# Mutating a nanobody against a DUF2815 domain-containing protein

The target is a DUF2815 domain-containing protein: MASNFASSKPVILKNIRLQWGDLFQAASGEINGKKTEPKFKAVGLFAPDSDAAAQAKAGLLEAATTLWGANAQNVLVNISANSKAVRNGNSKIDDSGAVRPEFKDMLFISCSNKQRPQIIAPKLLDGKYVTITEDGRGMVNGIDVTDRLGYVLKAPYRGCYVNLKVQFVAGKAFKASSGEMIPNQVYAKLEAVQFLRDGDPFGAGPTSAEGFGEEEVSQEAVDSASLF

The starting nanobody, numbered sequentially along its chain: QVQLVESGGGSVQPGGSLRLSCVVSGYTFSDLFMGWFRQVPGKGLEWVSGILPGNGDTYYADSVKGRFTISQDNAKNTVYLQMNSLKPEDTAMYYCAANIFSLLTLRITTYWGKGTQVTVSS

In silico complex, binder last:
Amino acid sequence: MASNFASSKPVILKNIRLQWGDLFQAASGEINGKKTEPKFKAVGLFAPDSDAAAQAKAGLLEAATTLWGANAQNVLVNISANSKAVRNGNSKIDDSGAVRPEFKDMLFISCSNKQRPQIIAPKLLDGKYVTITEDGRGMVNGIDVTDRLGYVLKAPYRGCYVNLKVQFVAGKAFKASSGEMIPNQVYAKLEAVQFLRDGDPFGAGPTSAEGFGEEEVSQEAVDSASLF
Amino acid sequence: QVQLVESGGGSVQPGGSLRLSCVVSGYTFSDLFMGWFRQVPGKGLEWVSGILPGNGDTYYADSVKGRFTISQDNAKNTVYLQMNSLKPEDTAMYYCAANIFSLLTLRITTYWGKGTQVTVSS
Repeated sequence: MASNFASSKPVILKNIRLQWGDLFQAASGEINGKKTEPKFKAVGLFAPDSDAAAQAKAGLLEAATTLWGANAQNVLVNISANSKAVRNGNSKIDDSGAVRPEFKDMLFISCSNKQRPQIIAPKLLDGKYVTITEDGRGMVNGIDVTDRLGYVLKAPYRGCYVNLKVQFVAGKAFKASSGEMIPNQVYAKLEAVQFLRDGDPFGAGPTSAEGFGEEEVSQEAVDSASLF
Repeated sequence: QVQLVESGGGSVQPGGSLRLSCVVSGYTFSDLFMGWFRQVPGKGLEWVSGILPGNGDTYYADSVKGRFTISQDNAKNTVYLQMNSLKPEDTAMYYCAANIFSLLTLRITTYWGKGTQVTVSS
């Protein structure tokens, strides 16, 4: 069956600094007065020379090759900035023209899903994954096991480190029912988030994160001018 | 190989206008940031203006807002800086720079042009 989309195998991006997460509640953005569909979202930061970058490159190429075959590399080179999941952090500029510090010289990934991702603790308990609730409790099969973990459990927060499980999805250009032309894309579908460890928080909370709740992964990663 | 070539510099009287061009070769405008910087002899580089070709967003230093306009022509791989109401303080060597990200390599690299001189004097 010919398809306009192709996915990579699941890819684990390790040691990602979580810049933003709508992990427990789906959130809508608004662009040009039009609400986007609610999605669970994550924005993660990682260095260009990291293992995560190597895994992201492999996943992007796998999805693109499955969809575009021998033309995959040419398509990837020409995908517009707003149509790719992995982007240049130096594009994240504040109102003063400076690159936001956490993005400087980093890559970022924007990933989303209509379905809630699994939110997982850093360690297994008796060979089983422990899921994390919004208020930081650990659950196995609906049972609260927080007091059995032997360490302090936290829900993922802005500035912590996580592993991200994603699938990269390549999509062919098409004309939407609205008449809008949708270009070739490679976006990331968010499958799971595993809390690793604390990091320095970026701010007082979600309301202090400028622009994050307004971003859509596949349509608009806000570009910014880096002050080289 | 990526190269940036500036042009359009010259001498003008205060209040005059110049249009700088920066032609990018060896790279397609798909995922890069372009900017203009300037340097007065004896001072460090000062950021002037920037543009994100992907969405067309533009940015300006406070010292040039309302006088300078950055724009792009993607068909020519060219970024322009229209400089109006020029002042003696705008006298500097102007550099074009590109911060380029490659989805194939996941590398971030900054490339600089060699500069074009702008002189504003009576």

All structures and binding effects here are computed, not measured.

## The CDR2 edge and the CDR3 contact patch

The first mutant is G54S, at a binder CDR2 glycine with no steady target contact. With G54S, the binder is predicted to hold the target about as firmly as before. The serine only grazes target A81, which probably adds little. Elsewhere the binder picks up contacts with target G97, A225 and L227 but loses a hydrogen bond to the V77 backbone. The starting design remains the baseline.

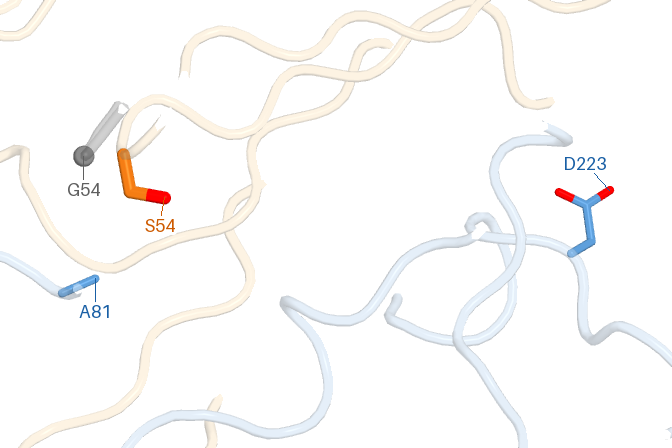
G54S near target A81 and D223, with the old side chain gray, the new one orange and target residues blue. These views use one predicted model apiece and draw its polar contacts as dashes; only those that persist from model to model count as bonds in the text.

Next come F33Q, L106W and I108S together. Binder F33 in CDR1 touches target I93. In CDR3, L106 lies against target A53, K57 and L107, and I108 against target P48, N88, D105 and L107. Under these mutations, predicted affinity moves sharply downward, and no reliable pose emerges. Two hydrophobic contact residues turn polar while a third grows much bulkier, and any of these could be responsible.

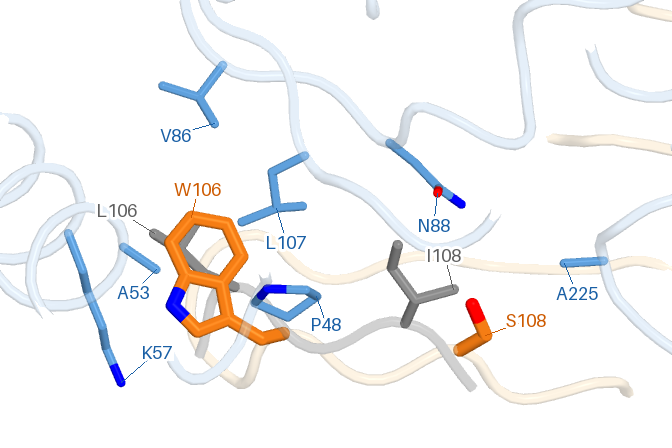
L106W and I108S with target P48, A53, K57, N88 and L107.

G54S returns at the contact-free glycine, paired with L106Y at the leucine that meets target A53, K57 and L107. So here's the deal with this mutant: it is predicted to bind better, and it becomes the baseline. Y106 keeps the leucine's partners and adds target A56 and V86, while S54 again just brushes target A81. Since G54S alone is neutral, the gain likely comes from the ring covering more of this largely nonpolar patch.

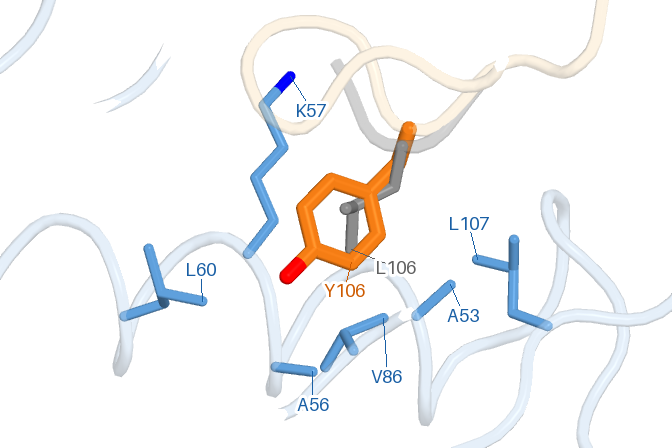
L106Y among target A53, A56, K57, L60, V86 and L107.

Y106R replaces that new ring, and Y59G strips a CDR2 tyrosine that rests on target I93 and G97. When binding is computed for the pair, the result is a large loss relative to the baseline. The binder cannot be placed with confidence. Lost packing at 59 and a charge on the nonpolar patch are both plausible causes.

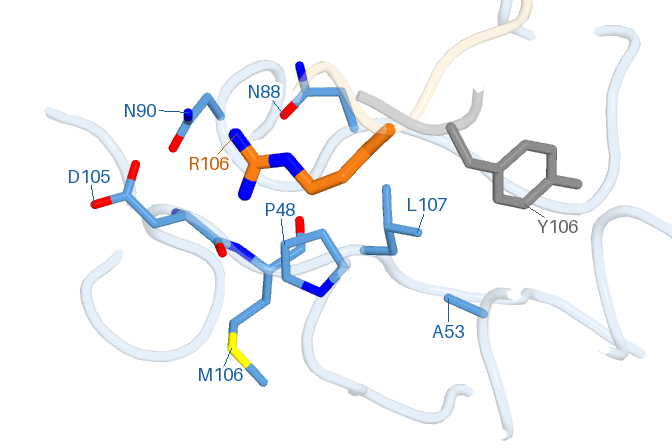
Y106R with target P48, A53, N88, D105 and L107.

## Around target K84 to I93

Binder D31 in CDR1 forms a salt bridge with target K84, touches R87 and N88, and hydrogen-bonds to the N88 backbone. Binder T110 in CDR3 sits against target F228 and bonds to its backbone. Consider D31E with T110N, which tends to leave predicted binding alone. E31 keeps only the backbone bond, and N110 has no lasting contact. The contacts don't explain why these losses cost so little, and neither mutation is kept.

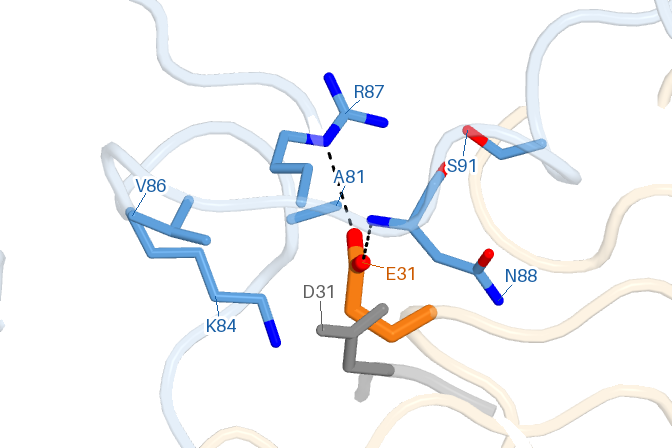
D31E beside target K84, R87 and N88.

F101Y adds a hydroxyl to a CDR3 ring that nestles against target V86, R87, N88 and L107. Binding-wise, the mutant is predicted to be badly impaired, with no trustworthy pose. The site may lack either room for the extra oxygen or a partner to make up for the water it must shed.

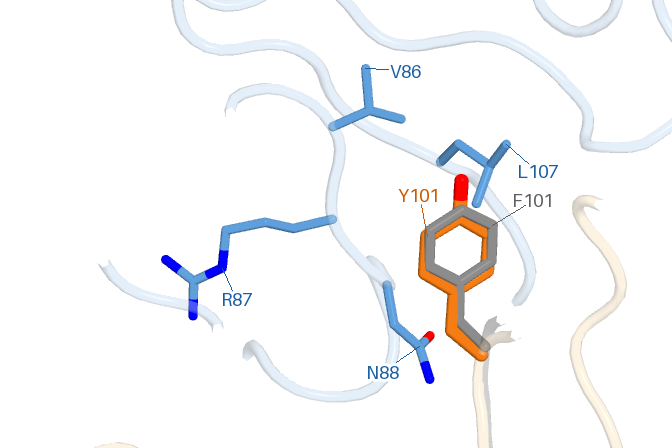
F101Y with target V86, R87, N88 and L107.

The next mutant combines F33R and L52D. In the baseline, binder F33 touches target I93 and F228, and L52 in CDR2 touches target S91 and I93. With both mutations, the modelled binder holds the target far less firmly. There is no dependable structure to inspect. Two hydrophobic side chains near target I93 become charged at once, so this mutant cannot separate their effects.

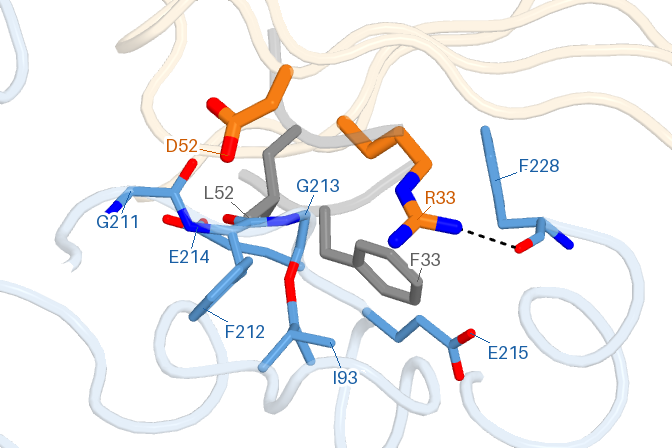
F33R and L52D with target I93, F228 and G211 through E215.

F101W puts a larger aromatic in place of the phenylalanine that meets target V86, R87, N88 and L107. Under F101W, computed affinity drops steeply, and the pose is uncertain. Taken with F101Y, this suggests a snug site that fits phenylalanine but has trouble with a bigger ring system or a polar group.

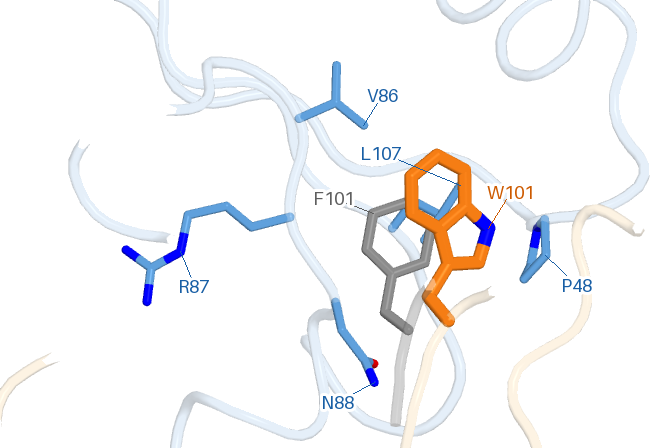
F101W with target P48, V86, R87, N88 and L107.

Now F33R appears alone, replacing the ring that contacts target I93 and F228. Here's the deal with this one: it is predicted to bind far worse, and no convincing pose is found. A charge probably sits poorly between those hydrophobic partners. F33R is thus enough to account for the earlier loss with L52D, leaving the aspartate's own effect open.

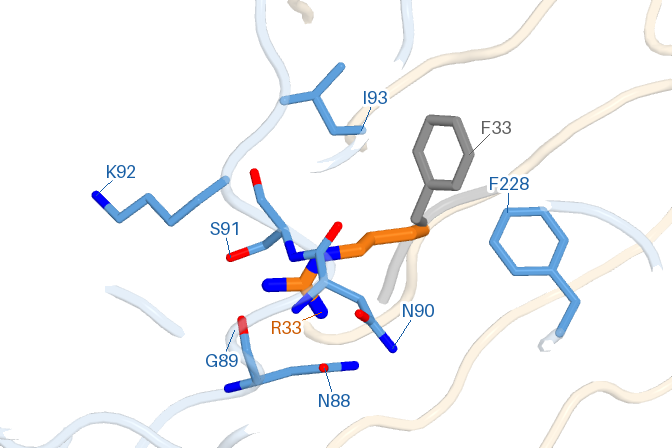
F33R laid onto the baseline's pose, with target N88 through I93 and F228.

## CDR3 and the neighboring CDR2 contacts

Three CDR3 mutations come together: I100Y where the binder grazes target N88, L103Q where it leans on target K84, and Y106F on the patch around target A53 and V86. Computed binding for this mutant comes out level with the baseline, which stays.

F106 keeps all the tyrosine's partners, suggesting that the ring matters more than its hydroxyl. Y100 still only skims target N88, while Q103 retains target K84 and adds a hydrogen bond to the V86 backbone. Losses elsewhere may offset this, including the backbone bond from binder L104 to target K57.

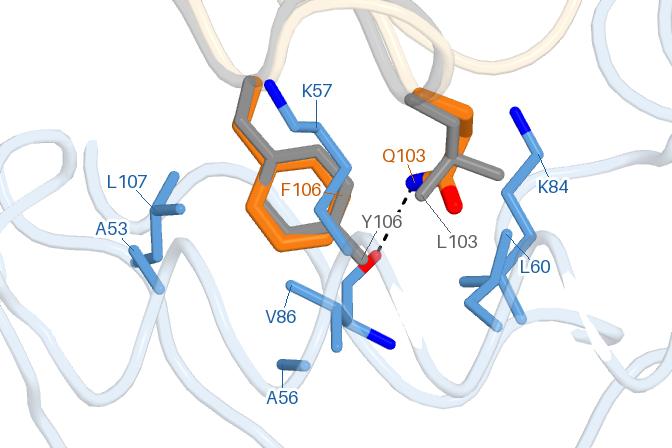
Y106F and L103Q with target A53, A56, K57, K84, V86 and L107.

Binder L52 rests against target S91 and I93. Consider L52N, a polar replacement of similar size, which tends to worsen predicted binding. The pose shifts, N52 makes only a glancing contact with target T65, and binder D31 leaves target R87. Here the amide apparently offers nothing to replace the leucine's packing.

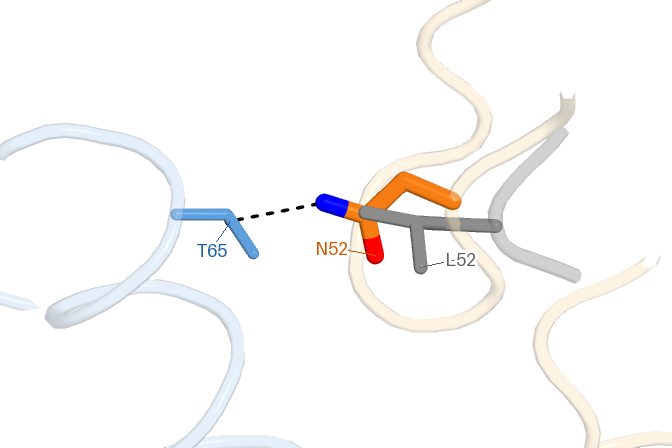
L52N near target T65, with the old binder laid onto the new pose.

L52H changes the same leucine, along with Y59R at the tyrosine on target I93 and G97, and I100N at the light contact with target N88. Binding-wise, the mutant is severely impaired in the prediction. R59 forms a salt bridge with target D95 and a hydrogen bond to the D94 backbone, while H52 and N100 merely brush target S91 and N88, respectively. The new polar bonds may not repay the packing lost on target I93, though no single mutation can be blamed.

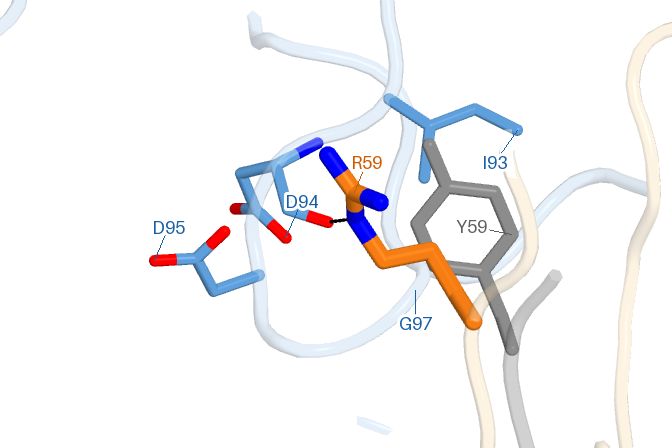
Y59R with target I93, D94, D95 and G97.

Y106N trades the ring spanning target A53, A56, K57, V86 and L107 for a small amide. With Y106N, the binder is expected to hold the target less firmly. N106 finds no steady partner, the pose shifts, and binder L103 and L104 lose target K84 and L76, respectively. This fits the idea that position 106 helps seat the loop through a broad nonpolar contact.

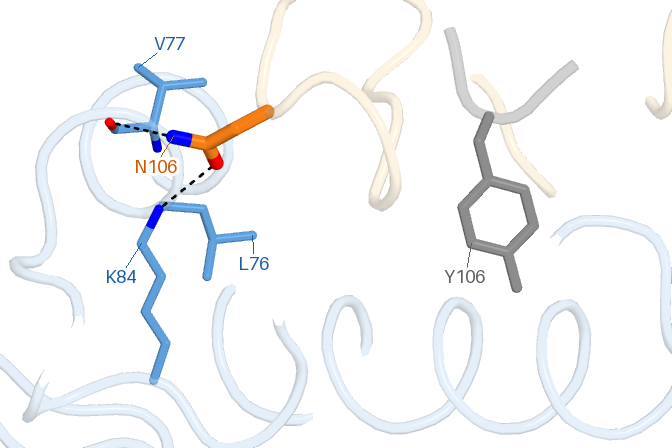
Y106N with target L76, V77 and K84, the old binder laid onto the new pose.

## The loops facing target N88, N90 and S91

The next mutant carries D31E, F33L and P53W. Binder D31 engages target K84, R87 and N88, F33 touches target I93 and F228, and P53 in CDR2 has no regular partner. Under these mutations, predicted affinity moves upward, and all three enter the baseline.

E31 keeps the salt bridge to target K84 but gives up R87 and N88. L33 retains the ring's partners and adds target N90, while W53 makes no steady contact. Leucine may fit more comfortably, or replacing proline may reshape CDR2, but neither effect is isolated.

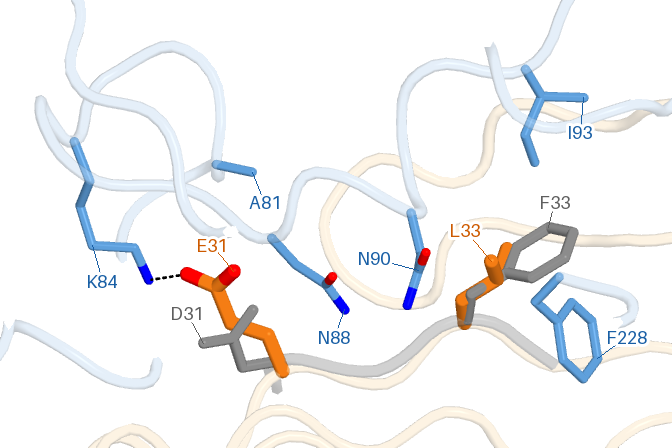
D31E and F33L with target K84, N88, N90, I93 and F228, the old binder laid onto the new pose.

S54H, F101Y and L104E follow. Binder S54 skims target S80 and A81, F101 lies on target N88 and L107, and the backbone of L104 in CDR3 bonds to target K57. The deal with this mutant is much weaker predicted binding, with no credible pose. F101Y is already damaging alone on the previous baseline, so it could explain the loss, and we learn little about the other two.

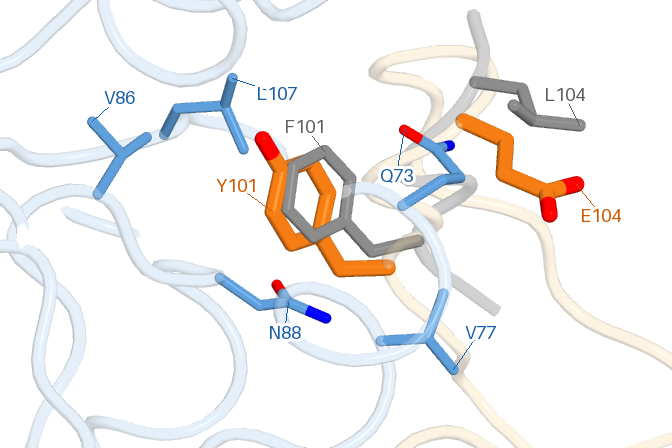
F101Y and L104E with target Q73, V77, V86, N88 and L107.

N99F replaces a CDR3 asparagine that hydrogen-bonds to target N88 and N90 and touches F228. For binding, the computed result is a heavy loss against the baseline. The binder adopts a different pose in which F99 has no stable contact. A phenyl ring cannot make the amide's hydrogen bonds, and its bulk probably adds to the problem.

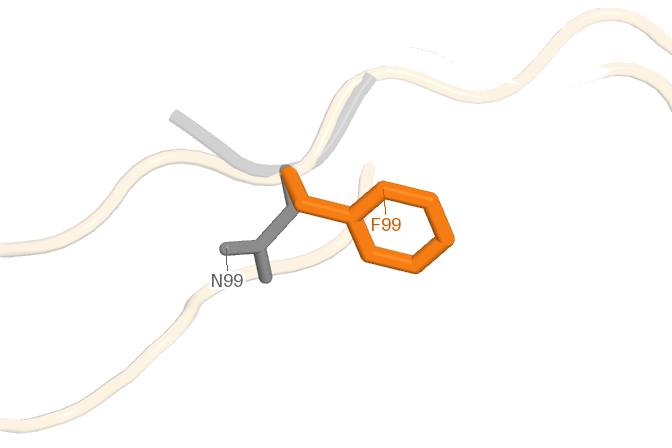
N99F with the old binder laid onto the new pose and no target residue close enough to draw.

Binder L52 now contacts only target S91. Consider L52D on its own, which improves predicted binding and is carried forward. The pose shifts, D52 scarcely reaches target S91, and binder L33 exchanges target I93 for S91. No new salt bridge appears, and the contacts don't readily explain the gain. The contrast with L52N could reflect the charge or the changed neighbors, since the baseline now has L33 and W53.

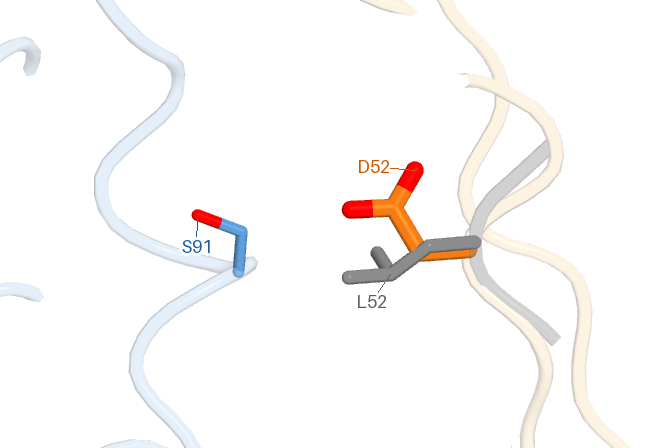
L52D beside target S91.

## The whole interface

The best design carries D31E, F33L, L52D, P53W, G54S and L106Y. It is predicted to bind far better than the start, with a confidently modelled interface.

Its sequence is: QVQLVESGGGSVQPGGSLRLSCVVSGYTFSELLMGWFRQVPGKGLEWVSGIDWSNGDTYYADSVKGRFTISQDNAKNTVYLQMNSLKPEDTAMYYCAANIFSLLTYRITTYWGKGTQVTVSS

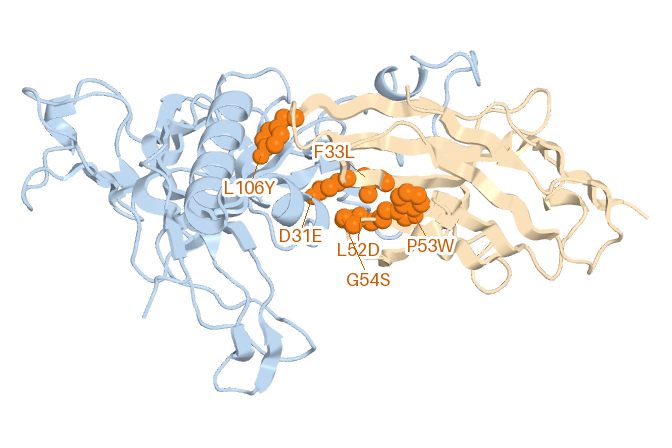
The final complex, with the target pale blue, the binder pale orange and side chains that differ from the start as orange spheres.

The predictions favor an interface built around binder CDR3. They call for asparagine at 99 to hydrogen-bond with target N88 and N90, and phenylalanine at 101 against target N88 and L107. At 106 they favor tyrosine, or probably phenylalanine, across target A53, K57, V86 and L107.

Around that core, they favor a hydrophobic residue at binder 33 near target F228. The best model also has binder E31 paired with target K84, Y59 on target I93, I108 on target P48, and framework F37 and W47 against the target's C-terminal tail, though none of these is tested alone. Aspartate suits binder 52 in the final setting, but that preference may not transfer to other backgrounds.

The predictions argue against tyrosine or tryptophan at 101, phenylalanine at 99, arginine at 33 and a small polar residue at 106. They also suggest caution about giving up nonpolar packing to gain a salt bridge.